User: How can a nanobody grip a surface that mixes greasy side chains, charged groups and exposed backbone? The target is an AsnC/Lrp family transcriptional regulator from Paracoccaceae.

Target sequence: MRCVFVQFRCQPGKTYEVADAIYAREVVSELYSTSGDYDLIAKVYIPEEADVGHWLTGALFDIPGISRTLTTMTFKAF

Starting nanobody: QVQLQESGGGLVQAGGSLRLSCAASGFPVSTSIMGWYRQAPGKEREFVAWIMRNGSTDYADSVKGRFTISRDNAKNTVYLQMNSLKPEDTAVYYCARYKSKHGNGVDYWGQGTQVTVSS

Co-folded model of the target and the binder:
């Protein structure tokens, strides 16, 4: 499994609705609200050979209320 | 409560076709990410195909164009159609359900079904 982090910018007033939808899908290991330019951050484990963008689109990005995402790939855990 | 049961494996000649079935119980496949993995003798278990919640699919490069994953939500069943089979496709095939937990993406595996492709 590969570990990636996904940040979500939500439409005004939609952050809790988006978070509930992410949680209900059971496809993220951790989910937090954040300050700054994004509203949520998720830790996601993806199959080693899966296309990351295709995986995330099919698993998460069709949730209504998301205005922007940023995916951060990881290479090594210390 | 959760159960995955594969069927449809067997012996097939190279160039032939086979369809695997994965009957799921205890949860709806329609709201899950489901997949197929395989393990050849002496090798690690490897990814074959995924079907996403929205019905989109993805495949390992070694099977693209030959294998098709699909599902029947009314029967709560996932399929793997395998065409143009090669001896290197010989493996035990496992159905998997993806659910993310601390450090784990697959939370249930089926028992496996043997596929043997003779030359």
């Amino acid at each position: 499994m590969r570990c990636v982090f996904v940040q979500f910018r939500c439409q005004p007033g939609k952050t809790y609705e988006v978070a509930d939808a992410i949680y209900a899908r059971e496809v993220v290991s951790e989910l937090y609200s954040t300050s700054g330019d994004y509203d949520l951050i998720a830790k996601v484990y993806i199959p080693e050979e899966a296309d990351v963008g295709h995986w995330l689109t099919g698993a998460l990005f069709d949730i209504p209320g998301i205005s922007r995402t940023l995916t951060t790939m990881t290479f090594k855990a210390f | 409560q959760v159960q995955l049961q594969e069927s449809g494996g067997g012996l097939v000649q190279a160039g032939g076709s086979l369809r695997l079935s994965c009957a799921a119980s205890g949860f709806p496949v329609s709201t899950s990410i489901m997949g197929w993995y395989r393990q050849a003798p002496g090798k690690e278990r490897e990814f074959v195909a995924w079907i996403m919640r929205n019905g989109s699919t993805d495949y390992a490069d070694s099977v693209k164009g030959r294998f098709t994953i699909s599902r029947d939500n009314a029967k709560n069943t996932v399929y793997l159609q395998m065409n143009s089979l090669k001896p290197e496709d010989t493996a035990v095939y496992y159905c998997a359900r993806y659910k993310s937990k601390h450090g784990n993406g697959v939370d249930y595996w089926g028992q496996g079904t043997q596929v043997t492709v003779s030359s």

Expert: It has to cover nonpolar surface while giving partners to the polar groups it takes out of water. All structures and outcomes here are model predictions, and none comes from an experiment. Numbering is sequential along each chain and follows no antibody scheme. Each round is compared with the parent sequence, the best design so far.

User: The first round is K101->L/D107->N in CDR3. Binder K101 only grazes target S29, and binder D107 has no steady contact. What happens?

Expert: The pair is computed to be favorable and enters the parent sequence. L101 rests against target Y23 and E26, while N107 just reaches target M1. Binder Y37, S100 and H102 gain hydrogen bonds to target E49, V27 and Y23, respectively. The loop may sit more snugly, but neither change can take the credit alone.

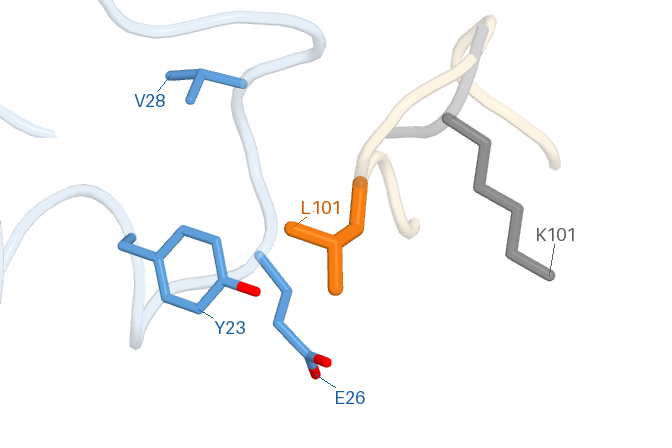
K101->L near target Y23, E26 and V28, with the old side chain gray, the new one orange and target residues blue. Each close-up shows one of several predicted models, with close polar atoms joined by dashes; the text follows the consensus of the predictions, so the two can differ.

User: What about L101->H, replacing the leucine that lies against target Y23 and E26?

Expert: This is computed to be neutral, so leucine stays. Histidine touches target Y23 and hydrogen-bonds to it, while binder Y37 loses its bond to target E49. Either side chain seems an adequate partner for the target tyrosine.

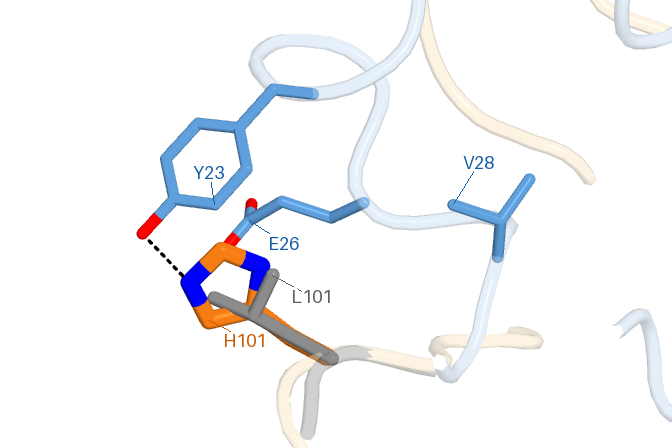
L101->H beside target Y23, E26 and V28.

User: In CDR2, W50 contacts target P47 and W55. How does W50->F fare?

Expert: It comes out neutral too, and tryptophan is kept. Phenylalanine retains both contacts and adds target A50, suggesting that a smaller aromatic ring covers this patch well enough.

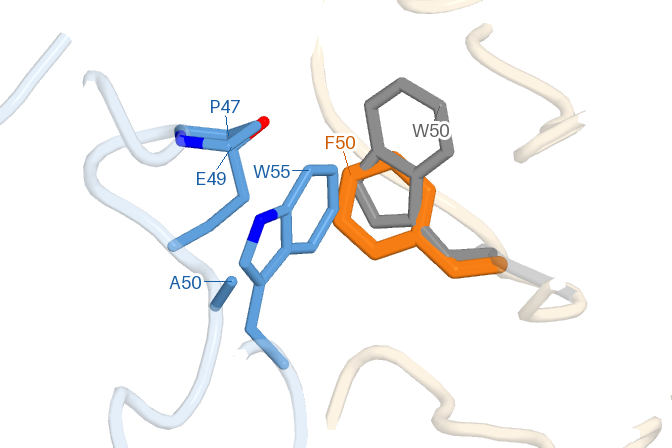
W50->F with target P47, E49, A50 and W55.

User: Next is S100->F/G103->P in CDR3. S100 pairs its backbone with target E26 and V27 and nestles against V27 and V28, while binder G103 bonds through its backbone to target S29.

Expert: Together they are computed to be strongly unfavorable and are dropped. No reliable bound arrangement emerges, so there are no new contacts to read. Phenylalanine may crowd the backbone pairing, and proline restricts the loop and lacks an amide hydrogen. Either could be responsible.

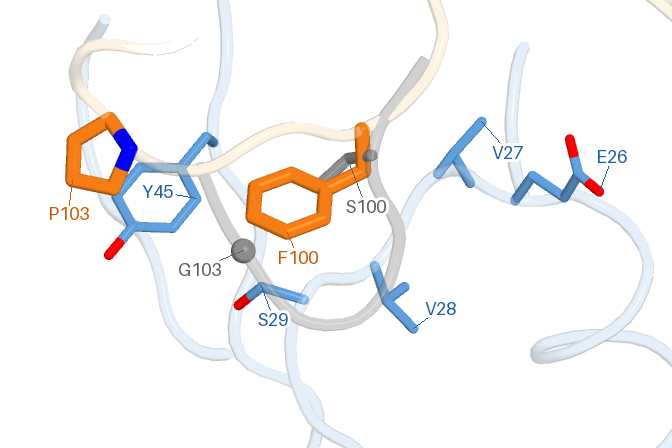
S100->F/G103->P with target E26, V27, V28, S29 and Y45.

User: And I33->M/R53->K? I33 in CDR1 touches target V27 and W55, and R53 in CDR2 lies against the similarly charged target R25.

Expert: This pair is computed to be highly unfavorable, leaving the parent sequence as it is. The nanobody cannot be placed with confidence. Flexible methionine might fit less well than branched isoleucine, or lysine might substitute poorly for arginine, but the round cannot separate them.

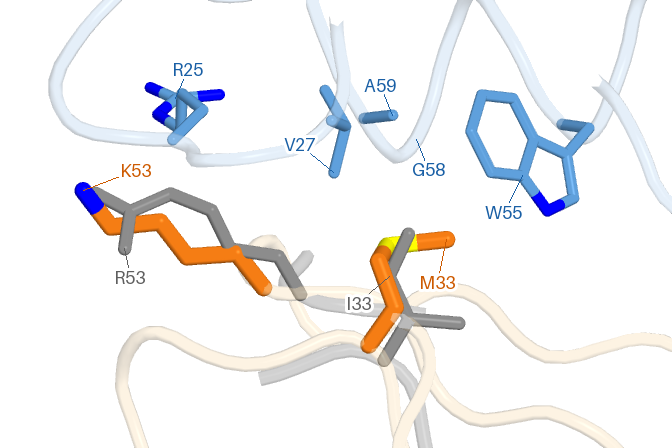
I33->M/R53->K among target R25, V27, W55, G58 and A59.

User: What of S100->L/G105->A? S100 has its backbone bonds to target E26 and V27, and G105, also in CDR3, skims target M1 and Y45.

Expert: The combination is computed to be strongly unfavorable and is set aside. Again the binding geometry is uncertain. Both pairs that enlarge binder S100 fare badly, hinting that there is little room where the backbones meet.

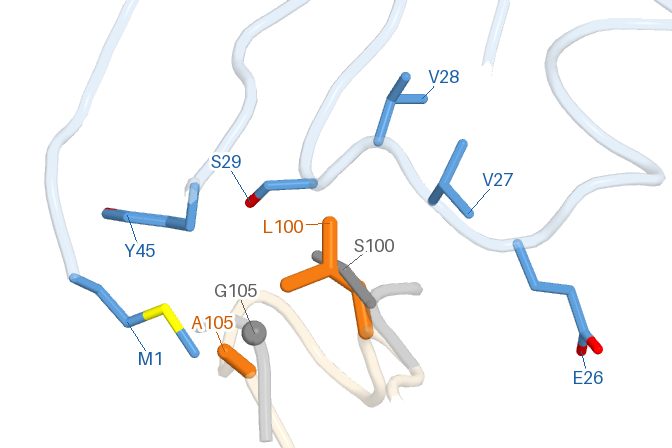
S100->L/G105->A with target M1, E26, V27, V28, S29 and Y45.

User: N54 in CDR2 sits against target G58. What does N54->Y do?

Expert: It is computed to be unfavorable, so asparagine remains. Tyrosine touches and hydrogen-bonds to target R25 and D62, while binder H102 loses its bond to target Y23. The larger ring may shift the nanobody at the expense of CDR3, so new contacts need not mean a better design.

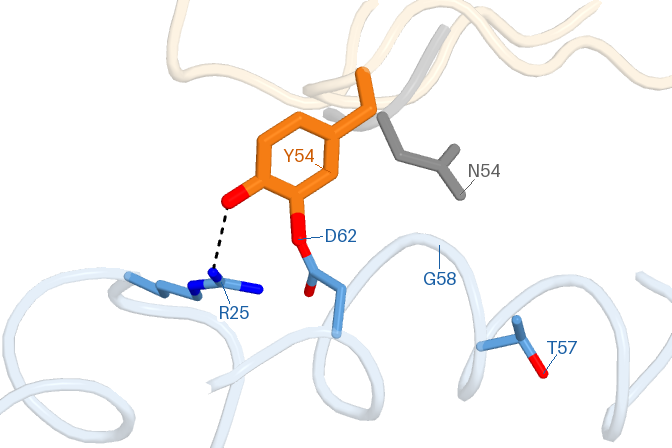
N54->Y near target R25, T57, G58 and D62.

User: Binder D58, in CDR2, only brushes target D51 and H54. How about D58->T?

Expert: The computed effect is neutral, and aspartate stays. Threonine hydrogen-bonds to target H54, and binder R53 and N54 gain backbone bonds to target G58. The contacts do not explain why no benefit follows.

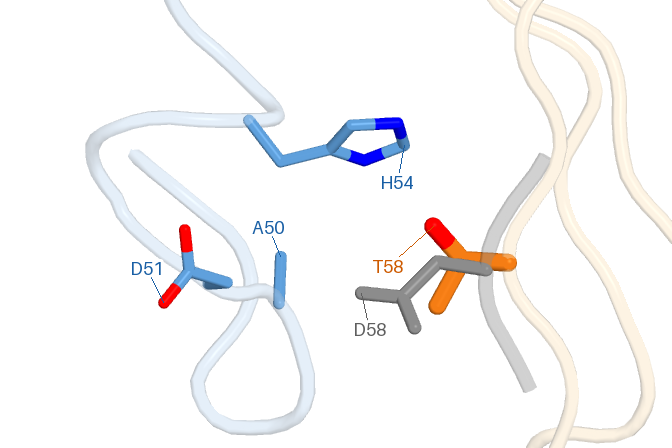
D58->T beside target A50, D51 and H54.

User: What about G105->A alone, where glycine makes only glancing contact with target M1 and Y45?

Expert: This change is computed to be strongly favorable and joins the parent sequence. Alanine settles against both target residues. Binder G103 now pairs backbone to backbone with target S29, while binder N104 lets go of target Y45. The methyl group probably fills a small gap and steadies the loop. That also points to S100->L as the likely problem in the earlier pair.

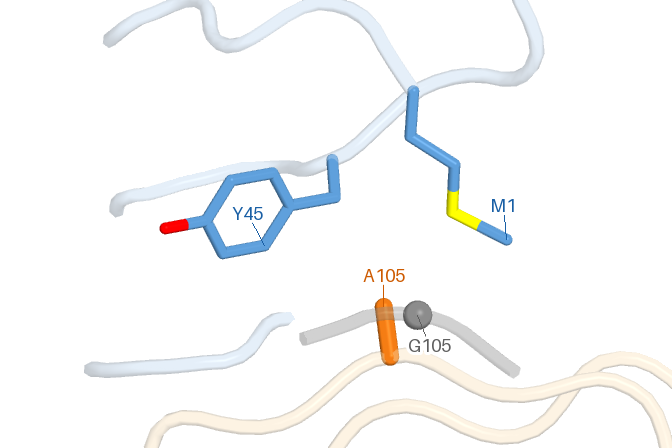
G105->A with target M1 and Y45.

User: M52 in CDR2 lies across target W55, G58 and A59. How does M52->Y compare?

Expert: Tyrosine is computed to be favorable and is carried forward. It contacts target H54, W55 and G58. Binder I33 reaches target A59, binder R53 gains a backbone bond to target G58, and binder D58 replaces binder S56 as the hydrogen-bond partner of target H54. A broad, rigid ring plausibly suits this helix face better than a flexible chain.

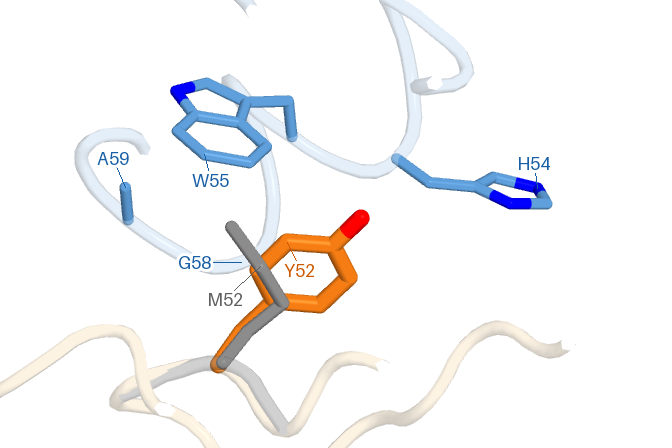
M52->Y against target H54, W55, G58 and A59.

User: Binder D58 now touches target H54 and hydrogen-bonds to it. What follows from D58->L?

Expert: The change is computed to be unfavorable and is not kept. Leucine lies against target A50 instead, and binder R53 and N54 lose their backbone bonds to target G58. Binder W50 gains a bond to target E49 and binder Y98 a contact with target P47, but these apparently cannot offset the lost polar links.

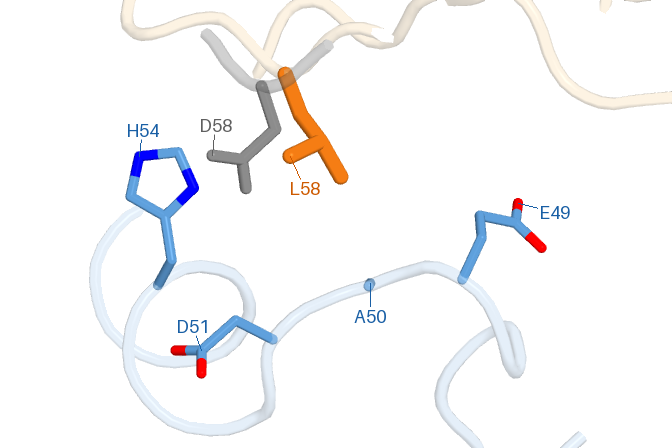
D58->L near target E49, A50, D51 and H54.

User: And I33->L, where the CDR1 isoleucine meets target V27, W55 and A59?

Expert: Isoleucine stays, because the swap is computed to be unfavorable. Leucine touches the same residues, and binder Y98 adds target P47, so the contacts leave the result unexplained. Branching nearer the backbone may simply fit better.

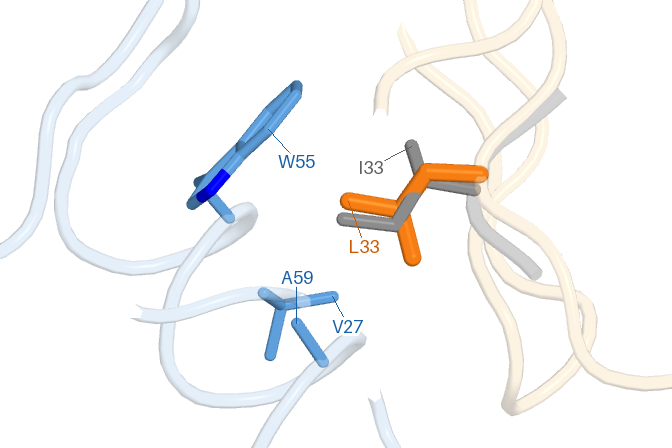
I33->L with target V27, W55 and A59.

User: How does D58->N fare, given the binder aspartate's hydrogen bond to target H54?

Expert: It is computed to be unfavorable, and the parent sequence stands. Asparagine only grazes target E49, A50, D51 and H54. The ability to bond to that histidine may matter more than charge, since uncharged threonine makes the bond and is tolerated, though in an earlier parent sequence.

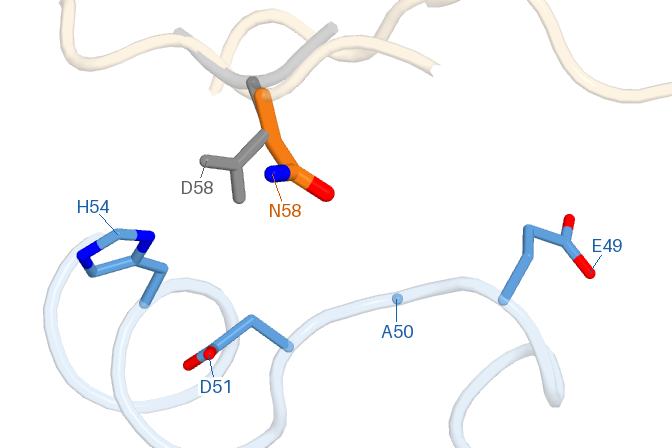
D58->N beside target E49, A50, D51 and H54.

User: Consider R53->Q/K99->N. Binder R53 lies against target R25, bonds to the backbone of target G58 and forms a salt bridge with target D62. K99 in CDR3 forms a salt bridge with target E26.

Expert: The pair is computed to be neutral and is not adopted. Q53 keeps the backbone bond and touches target R25 and A59, while N99 hydrogen-bonds to target E26. Binder N54 and Y98 add contacts with target D62 and P47, respectively. These gains and relief from charge repulsion may balance the lost salt bridges.

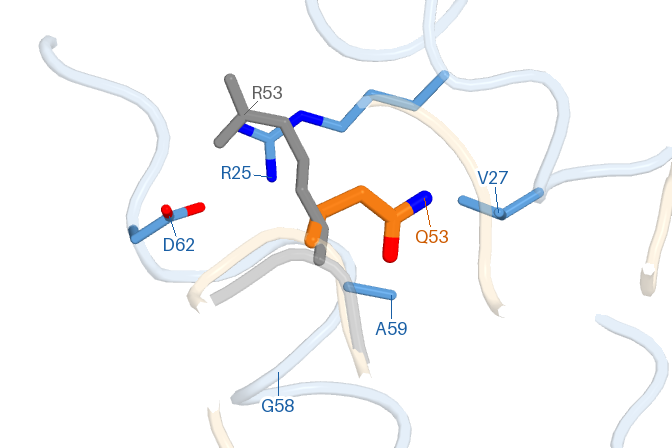
R53->Q among target R25, V27, G58, A59 and D62.

User: N104 in CDR3 makes faint contact with target S29. What about N104->S?

Expert: Neutral is the computed result, so asparagine is retained. Serine lightly brushes target S29 and Y45, suggesting that this side chain contributes little in the current loop.

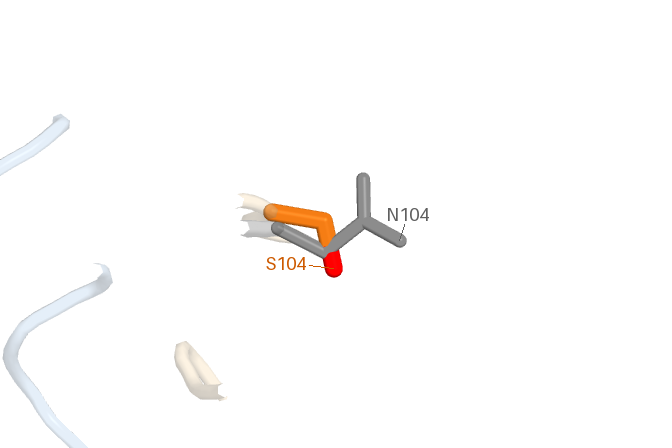
N104->S, with no target residue close enough to be drawn.

User: And A105->G, where the binder alanine rests on target M1 and Y45?

Expert: The reversal is computed to be strongly unfavorable, so alanine stays. Glycine hardly reaches either residue, binder L101 loses contact with target E26, and binder G103 loses its backbone pairing with target S29. This supports the idea that the methyl group helps position the wider loop.

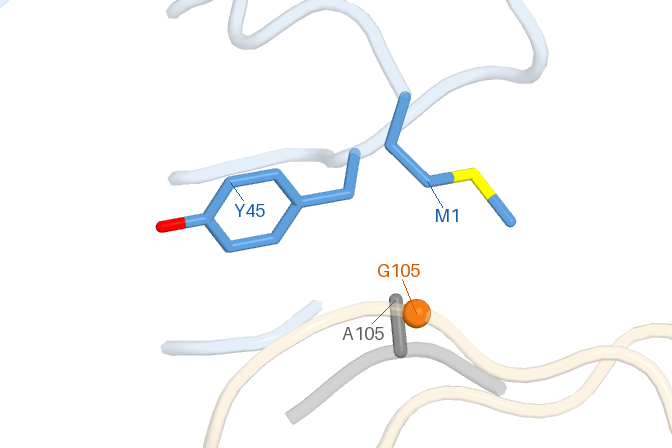
A105->G with target M1 and Y45.

User: Which design is best overall?

Expert: It is the one carrying M52->Y/K101->L/G105->A/D107->N, computed to be far more favorable than the start, with a confidently predicted interface.

Final sequence: QVQLQESGGGLVQAGGSLRLSCAASGFPVSTSIMGWYRQAPGKEREFVAWIYRNGSTDYADSVKGRFTISRDNAKNTVYLQMNSLKPEDTAVYYCARYKSLHGNAVNYWGQGTQVTVSS

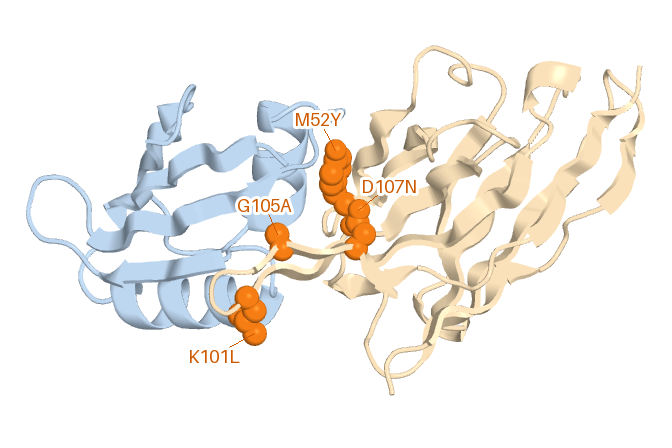
The whole final complex, with the target pale blue, the binder pale orange and side chains that differ from the start as orange spheres.

User: What does this target want from a binder?

Expert: The predictions favor close nonpolar cover around target W55, supplied by binder I33, W50, Y52 and Y98. In the binder, isoleucine is preferred to leucine at 33 and tyrosine to methionine at 52, while either tryptophan or phenylalanine serves at 50.

They also favor a CDR3 whose backbone pairs with target E26, V27 and S29. That goes with a small serine at binder 100, alanine at 105 against target M1 and Y45, and leucine or histidine at 101 beside target Y23. Binder 58 appears to want a side chain that can hydrogen-bond to target H54, such as aspartate or threonine, whereas the salt bridges from binder 53 and 99 seem replaceable when changed together.

The predictions argue against glycine at binder 105, tyrosine at 54, leucine or asparagine at 58, and probably bulk at 100. G103->P, I33->M and R53->K remain suspect, but each appears only in a pair, so its own effect is unknown.